Mutating an antibody against a Listeria Knr4/Smi1-like protein

The target was a Knr4/Smi1-like domain-containing protein from Listeria.

Target sequence: MARNTKLARENGLSDAFIAIAEDGTGDLLCLRIGDSAELLREVYVWLHETCECEQIYRDLGEMIRMQE

Starting heavy and light variable domains, each numbered sequentially: VH: QVQLVQSGAEVKKPGASVKVSCKASGYNFTKQSIHWVRQAPGQGLEWMGTIHPKYGVTNYAQKFQGRVSMTRDTSTSTVYMELSSLRYEDTAVYYCARSRGIQNGSPSGPDVVLLDYWGQGTLVTVSS VL: QSVLTQPASVSGSPGQSITISCTGTSSDIGAYNYVSWYQQHPGKAPKLMIYENSKRPSGVSSRFSGSKSGNTASLTISGLQAEDEADYYCFSYGSDLGYVFGGGTKLTVL

Structure prediction before any mutation:
Amino acid sequence: MARNTKLARENGLSDAFIAIAEDGTGDLLCLRIGDSAELLREVYVWLHETCECEQIYRDLGEMIRMQE
Amino acid sequence: QVQLVQSGAEVKKPGASVKVSCKASGYNFTKQSIHWVRQAPGQGLEWMGTIHPKYGVTNYAQKFQGRVSMTRDTSTSTVYMELSSLRYEDTAVYYCARSRGIQNGSPSGPDVVLLDYWGQGTLVTVSS
Amino acid sequence: QSVLTQPASVSGSPGQSITISCTGTSSDIGAYNYVSWYQQHPGKAPKLMIYENSKRPSGVSSRFSGSKSGNTASLTISGLQAEDEADYYCFSYGSDLGYVFGGGTKLTVL
């Protein structure tokens, strides 16, 4: 996870995000770092081709529940 | 080019359901959310909800919770919006729109997606 | 529920500048949430004019500009033309993964 975040940031991922999973296409599921260096609860997808981020899950609990 | 093509106009009775389709082309359907927005005659735009085609996650405006269902079919690059228990005030043009996230994320706080391509709209008329 | 307040109508003469406001609260427009703006001509789907408060998509005239200060976003149209006569909507994050449009502003070009 730390290695994937560092590599992604070299390829356009904002310093405000930490990669937590890969989706199999080069895109990453991420958590956001808040202003006080805390991890925010929302889960985002980062699109490696465009460097765009979109929030998708309310929290890790939702992500886990929707995987089955 | 990116295109969203919606199903045709529908006339429904109160209490029925309607299912509107939105077929996407010209981009990778699984990469970007689709939003549904409606507009009653002479009224403004009203956000209804969103679906992410890859992850299947839906988020609905509270007003429509329990009456709206959004689904997708990745094999046909199509999303669907179904609205049940129709009322006269559900008469509106229903739009699908493709979202993009913020490039490199927002500096802080929740991201606001932008709706860069819109379908042509589908008129749903609820009348007795 | 979040509400984005826009004036119901504004008007201007060709060549003038006009500004359309969109006012929310600290929880929707505030310092953190981006705003986008949409133009809609009668019978047509909306068109994205401004995103991330002030950025223009390719193909949108530089006569359109956007800004945000505090809880208020503004769309400014300079060099007003007859074709600018339309409805304009702001759009932002509301709450709980939900979004909201402003009530819309009808721009009349006299």
């Amino acid at each position: 996870m730390a290695r994937n975040t560092k590599l992604a940031r070299e390829n356009g991922l904002s310093d405000a995000f930490i990669a937590i999973a890969e989706d199999g296409t080069g895109d990453l599921l991420c958590l956001r770092i808040g202003d006080s260096a805390e991890l925010l609860r929302e889960v985002y997808v980062w699109l490696h081709e465009t460097c765009e981020c979109e929030q998708i899950y309310r929290d890790l609990g939702e992500m886990i529940r929707m995987q089955e | 080019q990116v295109q969203l093509v919606q199903s045709g106009a529908e006339v429904k009775k109160p209490g029925a359901s309607v299912k509107v389709s939105c077929k996407a082309s010209g981009y990778n359907f699984t990469k970007q959310s689709i939003h549904w927005v409606r507009q009653a005659p002479g009224q403004g735009l009203e956000w209804m909800g969103t679906i992410h085609p890859k992850y299947g996650v839906t988020n609905y405006a509270q007003k429509f919770q329990g009456r709206v269902s959004m689904t997708r079919d990745t094999s046909t690059s199509t999303v669907y919006m179904e609205l049940s228990s129709l009322r006269y005030e559900d008469t509106a043009v229903y739009y699908c729109a493709r979202s993009r996230g913020i490039q490199n994320g927002s500096p802080s706080g929740p991201d606001v997606v932008l709706l860069d391509y819109w379908g042509q709209g589908t008129l749903v008329t609820v009348s007795s | 529920q979040s509400v984005l307040t826009q004036p119901a109508s504004v008007s201007g003469s060709p060549g003038q500048s006009i500004t359309i406001s969109c006012t929310g609260t600290s929880s929707d427009i505030g310092a953190y949430n981006y705003v986008s703006w949409y133009q809609q001509h009668p019978g047509k789907a909306p068109k994205l004019m401004i995103y991330e408060n002030s950025k223009r998509p390719s193909g949108v005239s530089s006569r359109f500009s956007g800004s945000k200060s505090g809880n208020t976003a503004s769309l400014t149209i300079s060099g007003l033309q007859a074709e600018d006569e339309a409805d304009y909507y702001c759009f932002s994050y509301g709450s709980d993964l939900g979004y909201v449009f402003g009530g819309g502003t009808k721009l009349t070009v006299l």

All structures and outcomes here were computed, with a score for the predicted interface standing in for any laboratory measurement.

Heavy Lys31His was predicted to diminish binding. In the first heavy loop, the lysine had formed a salt bridge with target Asp27, hydrogen bonded to Thr25 and rested against Leu47. Histidine is shorter and mostly uncharged, so it probably could not replace that pairing, although the mutant's placement was too uncertain to inspect.

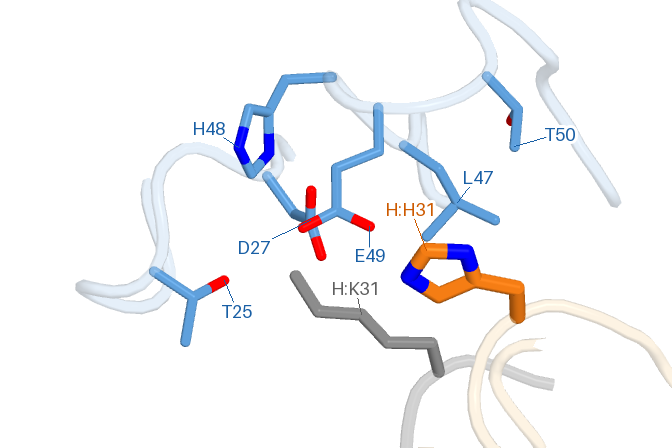
Heavy Lys31His near target Thr25, Asp27 and Leu47, with the old side chain gray, the new one orange and target residues blue. The close-ups each come from a single predicted structure, whose polar contacts are dashed; a bond that most other predictions lack is treated as absent in the text.

Light Leu97Phe was predicted to boost binding. The leucine, in the third light loop, had lain against target Gln55 and Arg58. Phenylalanine kept those neighbors and also reached Glu42 and Tyr57, suggesting that a broad ring covered this surface better. Although light Asp96 lost its backbone hydrogen bond to target Arg58, this mutant became the parent sequence.

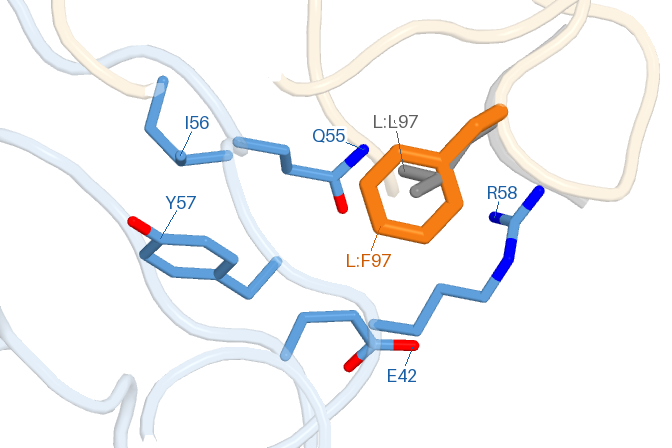
Light Leu97Phe with target Glu42, Gln55, Tyr57 and Arg58.

With heavy Ser108Val + light Tyr93Gly, predicted affinity fell. Both positions were peripheral: the serine had grazed target Arg32 and Asp35, and the tyrosine had grazed target Gln55. Valine only brushed Arg32, while glycine made no lasting contact. Heavy Asn104 also lost a backbone hydrogen bond to target Ser14, so the cost may have been indirect.

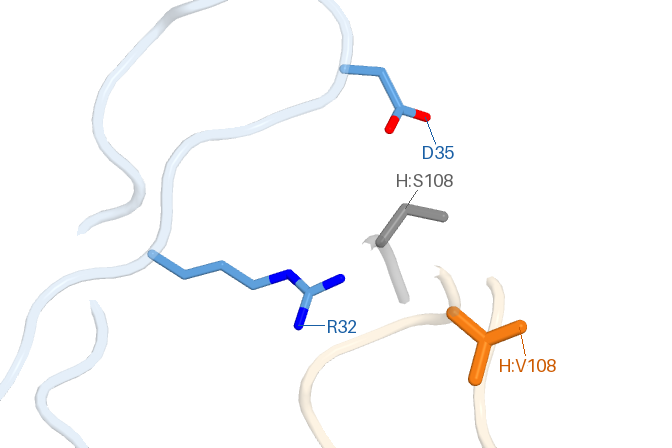
Heavy Ser108Val beside target Arg32 and Asp35.

Light Asp96Arg was predicted to be harmful. The aspartate had formed a salt bridge with target Arg58, whereas the arginine found no steady partner. Neighboring light Phe97 also came away from target Gln55 and Arg58. Reversing the charge opposite a positive residue probably loosened this whole stretch of the loop.

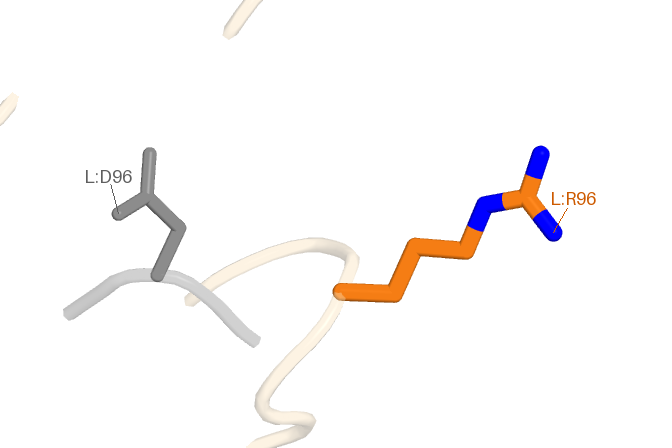
Light Asp96Arg, with the old binder laid onto the new pose and no target residue near enough to draw.

Heavy Tyr55Phe + Val57Phe + Asn104Met was far inferior by the score. In the second heavy loop, Tyr55 had sat against target Leu29, Val45, Ile56 and Tyr57, and Val57 against target Tyr57 and Met66. In the third, Asn104 had made backbone hydrogen bonds to target Ser14 and Cys51. The mutant could not be placed reliably, leaving it unclear whether the missing hydroxyl, the added bulk or the altered third loop mattered most.

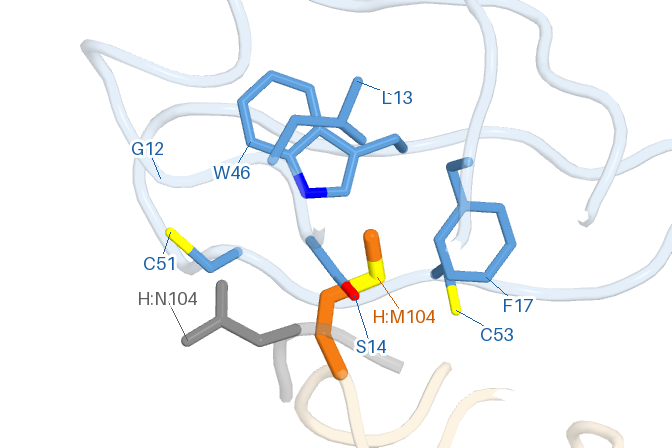
Heavy Asn104Met near target Ser14, Phe17, Trp46 and Cys51.

Heavy Lys31His, now on the parent sequence carrying light Phe97, was predicted to diminish binding sharply. The histidine still touched target Leu47 but traded Thr25 and Asp27 for Glu49 and Thr50, hydrogen bonding to Glu49. Meanwhile, heavy Tyr55 lost its packing against target Leu29, Val45 and Tyr57. The lysine's salt bridge may therefore have helped hold the neighboring loop in position too.

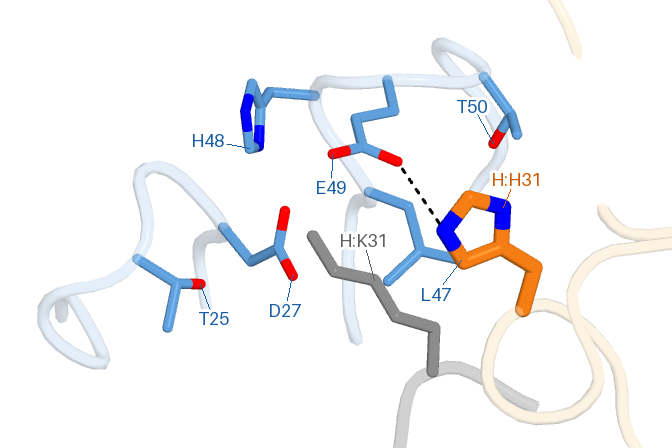
Heavy Lys31His among target Thr25, Asp27, Leu47, Glu49 and Thr50.

Heavy Asn104Ser lowered predicted affinity. The backbone hydrogen bonds to target Ser14 and Cys51 disappeared, leaving the serine only skimming Arg32, and heavy Gln103 lost its bond to the backbone of target Thr50. Serine has the same backbone groups as asparagine, so a shift in the loop's shape seems the likely explanation.

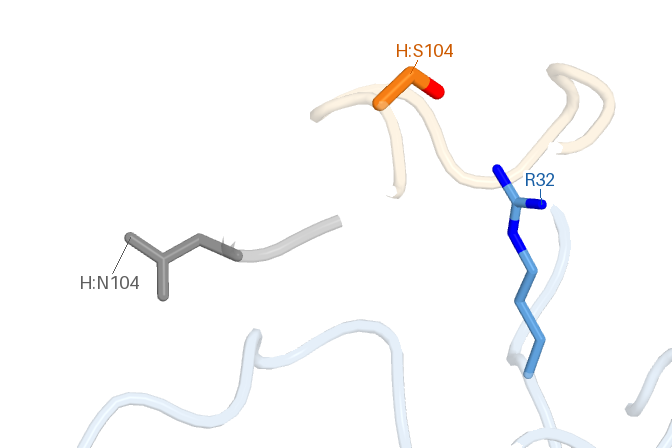
Heavy Asn104Ser near target Arg32, with the old binder laid onto the new pose.

Heavy Gln32Asp + Tyr55Asn + Gly109Ser was predicted to be very harmful. Gln32 had been just within reach of target Glu52, Tyr55 had covered the hydrophobic patch around target Leu29 and Ile56, and Gly109 had bonded through its backbone to target Arg32. No dependable model of the complex emerged. Placing an acid near a glutamate and removing a large ring were both plausible liabilities, but their effects could not be separated.

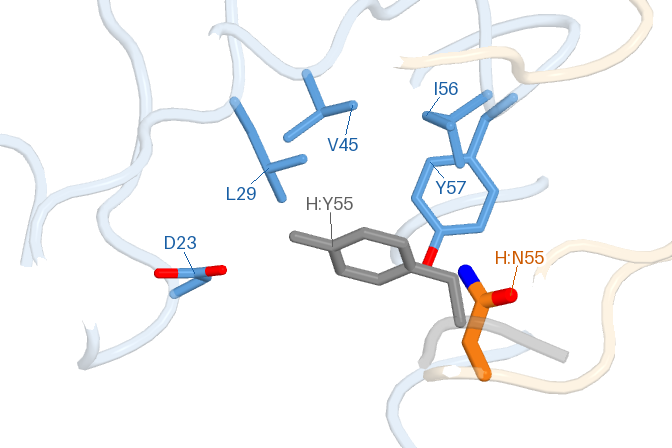
Heavy Tyr55Asn, laid onto the earlier design's pose, with target Asp23, Leu29, Val45, Ile56 and Tyr57.

Heavy Lys54Gln + heavy Gly105Tyr + light Tyr32Ile was inferior by the score. The glutamine hydrogen bonded to target Asp23, which the lysine had rested against. Heavy Tyr105 packed against target Phe17, Arg32 and Cys53, all only grazed by the glycine, and its backbone bonded to Ser14. However, heavy Asn104 lost its bonds to target Ser14 and Cys51, and light Ile32 gave up a faint contact with target Asp35. The new packing may have come at the expense of the loop's existing fit.

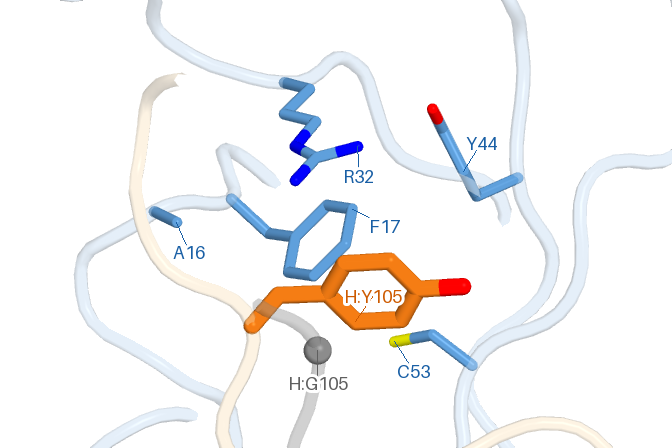
Heavy Gly105Tyr with target Phe17, Arg32, Tyr44 and Cys53.

For heavy Lys31Tyr + Tyr55Trp, predicted affinity fell steeply. The pair removed the charge facing target Asp27 and put a larger ring where tyrosine had met target Leu29, Val45, Ile56 and Tyr57. The resulting pose was too uncertain to interpret. Losing the lysine had been costly before, so this result could not show how well tryptophan alone would fit.

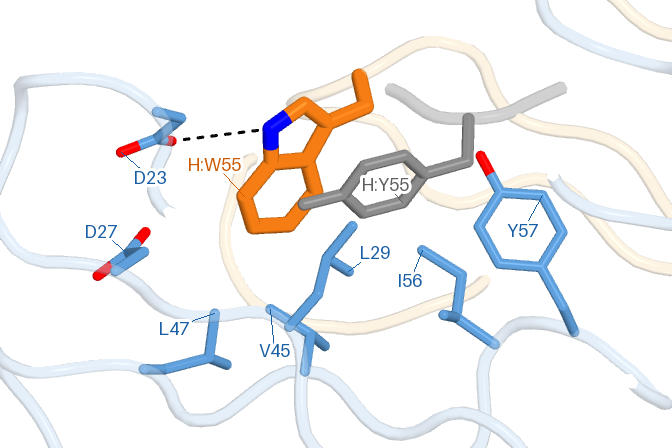
Heavy Tyr55Trp near target Asp23, Leu29, Val45 and Ile56.

Heavy Asn59Tyr + Ser99His + Asn104Ser raised predicted affinity. Asn59 had hydrogen bonded to target Arg58; the longer tyrosine lay against Arg58 and Glu62 and hydrogen bonded to Glu62 and the Ile56 backbone. Heavy His99 packed against target Glu54, which serine had hardly reached, and light Tyr93 gained a hydrogen bond to target Gln55.

Heavy Ser104 made no steady contact, and the third heavy loop lost bonds to target Ser14, Thr50, Cys51 and Cys53. Since Asn104Ser alone had been unfavorable, the benefit probably came from one or both new rings. All three mutations entered the parent sequence.

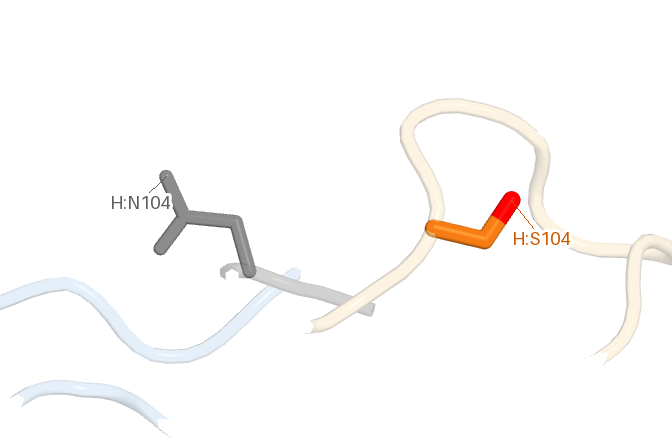
Heavy Asn104Ser, with the old binder laid onto the new pose and no target residue within drawing range.

Heavy Lys31His + light Asp96Arg + light Phe97Leu was predicted to weaken binding greatly. The histidine touched target Leu47 and Glu49 but let go of Thr25 and Asp27, which heavy Lys54 took over. Light Arg96 lost the salt bridge to target Arg58 and sat near the similarly charged Arg41, while light Leu97 held no lasting contact. Each substitution had been the poorer option in an earlier single comparison, and the substitute salt bridge apparently could not compensate.

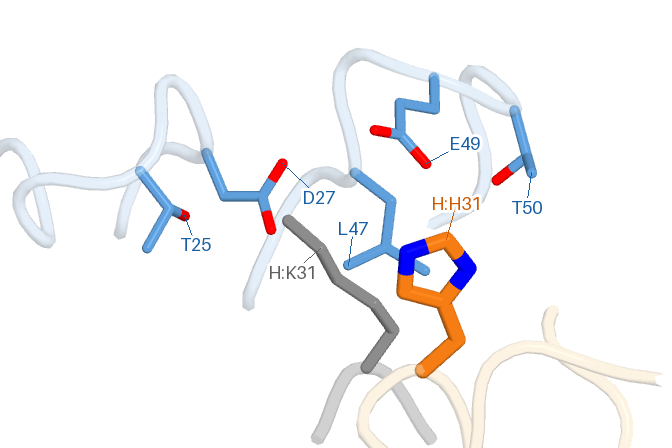
Heavy Lys31His with target Thr25, Asp27, Leu47 and Glu49.

Heavy Gln103Val was predicted to be harmless, with no clear benefit either. Glutamine had packed against target Ser14, Phe17 and Cys53, and valine kept the latter two. Farther along the loop, heavy Pro107 and Asp111 gained hydrogen bonds to target Arg32 and Tyr44, respectively. A small hydrophobic side chain seemed sufficient here, but the parent sequence retained glutamine.

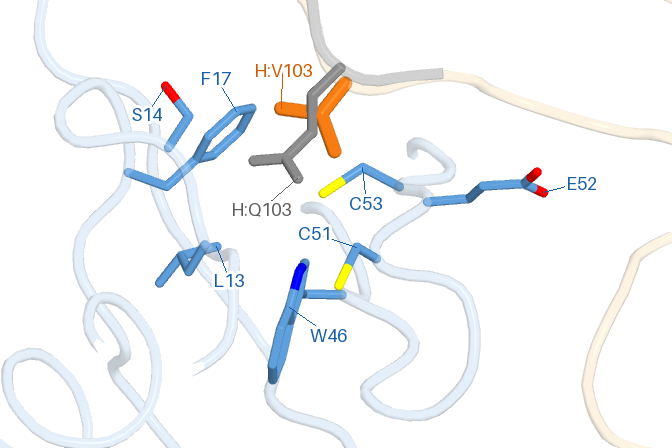
Heavy Gln103Val beside target Ser14, Phe17 and Cys53.

Light Asp96Gln + Phe97Ala was predicted to diminish binding. The salt bridge to target Arg58 and the ring's packing against Gln55 and Arg58 vanished, and neither replacement held on to the target. Light Tyr93 also lost its hydrogen bond to target Gln55. Removing both charge and bulk seemed to release this loop, a loss that modest gains on the heavy chain did not offset.

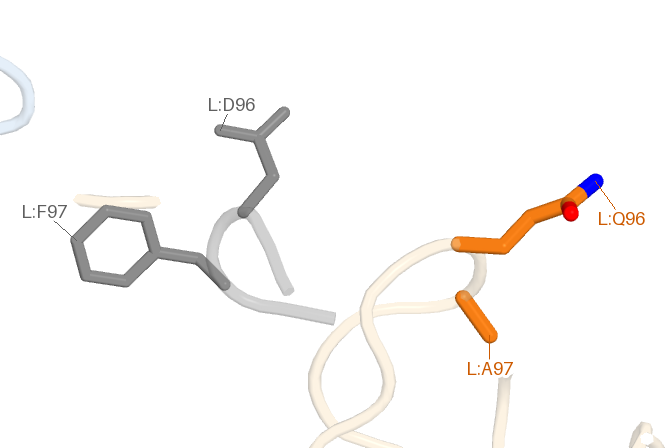
Light Asp96Gln + Phe97Ala, with the old binder laid onto the new pose and no target residue close enough to show.

Heavy Gly101Ser left predicted affinity essentially unchanged. Glycine had made a backbone-to-backbone hydrogen bond with target Cys53, while serine instead leaned against Glu54. The exchange looked roughly even, and glycine stayed in the parent sequence.

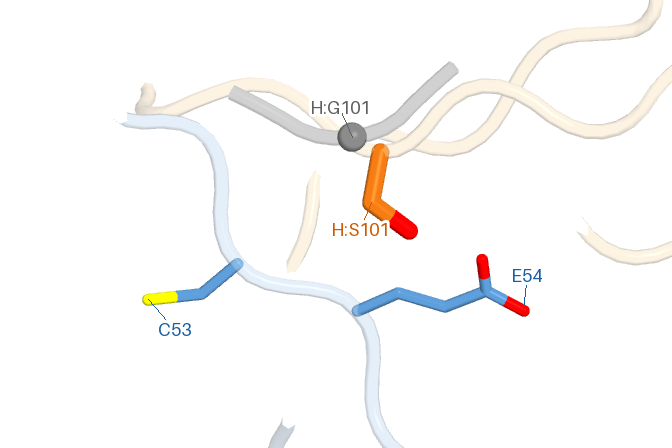
Heavy Gly101Ser next to target Cys53 and Glu54.

Heavy Gln32Tyr + light Pro57Ala was predicted to be helpful. The glutamine had only brushed target Leu47, Glu52 and Glu54. Tyrosine packed against Leu47 and hydrogen bonded to Glu52, a good chemical match for a hydrophobic residue beside an acid. Light position 57 had no steady target contact before or after, making the tyrosine the likelier contributor, though neither mutation was tested alone. Both were carried forward.

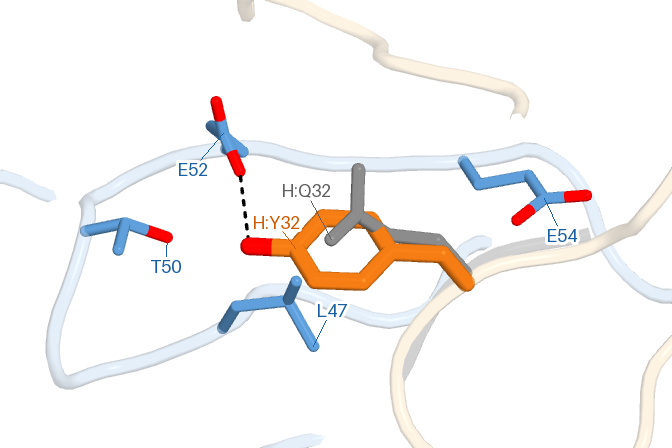
Heavy Gln32Tyr with target Leu47, Thr50, Glu52 and Glu54.

Heavy Val57Leu + light Phe97Asp was predicted to diminish binding severely. The valine had nestled against target Tyr57 and Met66, and the phenylalanine against target Gln55, Tyr57 and Arg58. The mutant yielded no trustworthy pose. Aspartate might seem a natural partner for Arg58, but it could not supply the ring's broad packing surface. Crowding by the leucine may also have contributed.

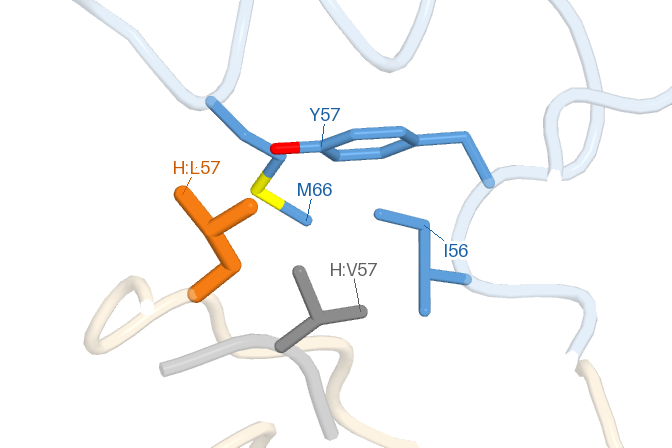
Heavy Val57Leu near target Ile56, Tyr57 and Met66.

With heavy Gly101Ser + light Asp96Arg, predicted affinity dropped. The serine hydrogen bonded to the backbone of target Cys53, as glycine had, and touched Glu54. The arginine exchanged the salt bridge with target Arg58 for one with Glu42 and packed against Gln55, but lay close to positive Arg41. Heavy Tyr32 and Ser33 also lost hydrogen bonds to target Glu52 and Glu54. The earlier single mutants pointed to the charge reversal as the more probable cause.

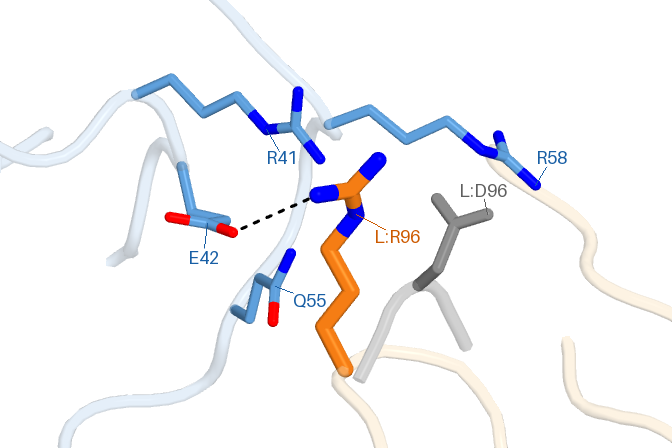
Light Asp96Arg among target Arg41, Glu42, Gln55 and Arg58.

The best design overall carried heavy Gln32Tyr + Asn59Tyr + Ser99His + Asn104Ser and light Pro57Ala + Leu97Phe. It was far superior to the start by the score, although its modelled interface was only moderately confident.

Final sequences: VH: QVQLVQSGAEVKKPGASVKVSCKASGYNFTKYSIHWVRQAPGQGLEWMGTIHPKYGVTYYAQKFQGRVSMTRDTSTSTVYMELSSLRYEDTAVYYCARHRGIQSGSPSGPDVVLLDYWGQGTLVTVSS VL: QSVLTQPASVSGSPGQSITISCTGTSSDIGAYNYVSWYQQHPGKAPKLMIYENSKRASGVSSRFSGSKSGNTASLTISGLQAEDEADYYCFSYGSDFGYVFGGGTKLTVL

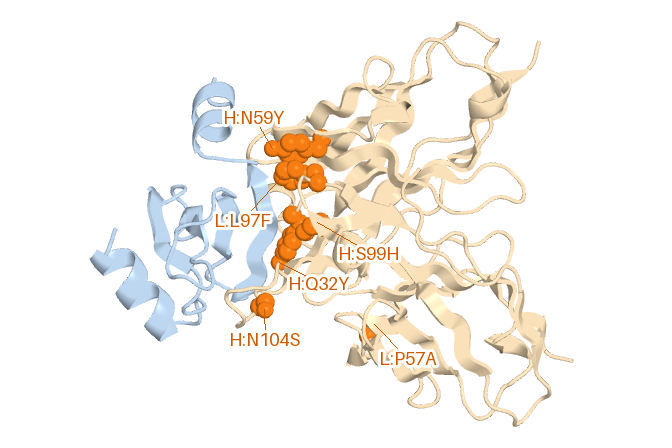
The final complex, with the target pale blue, the binder pale orange and side chains that differ from the start as orange spheres.

The predictions favored matching the target's charges: lysine at heavy 31 for target Asp27, and aspartate at light 96 for target Arg58. Heavy Arg100, which was never varied, supplied another salt bridge to target Glu52.

They also favored aromatic rings along the target strand running from Cys51 to Tyr57 and the residues just beyond it. The clearest case was phenylalanine at light 97, against target Gln55, Tyr57 and Arg58. Tyrosines at heavy 32 and 59 combined packing with hydrogen bonds to target glutamates, and histidine at heavy 99 covered target Glu54, though these were supported only in combinations. Heavy Tyr55 and Val57 covered hydrophobic target residues including Leu29, Ile56 and Met66. Every mutant altering either fared much worse in the predictions, always with other mutations present. Heavy 101 tolerated serine and heavy 103 tolerated valine.

The predictions argued against removing the positive charge at heavy 31, putting arginine at light 96, or shrinking light 97. They also counseled care around heavy 104, where lost backbone bonds accompanied several setbacks and were offset only when other mutations added contacts elsewhere.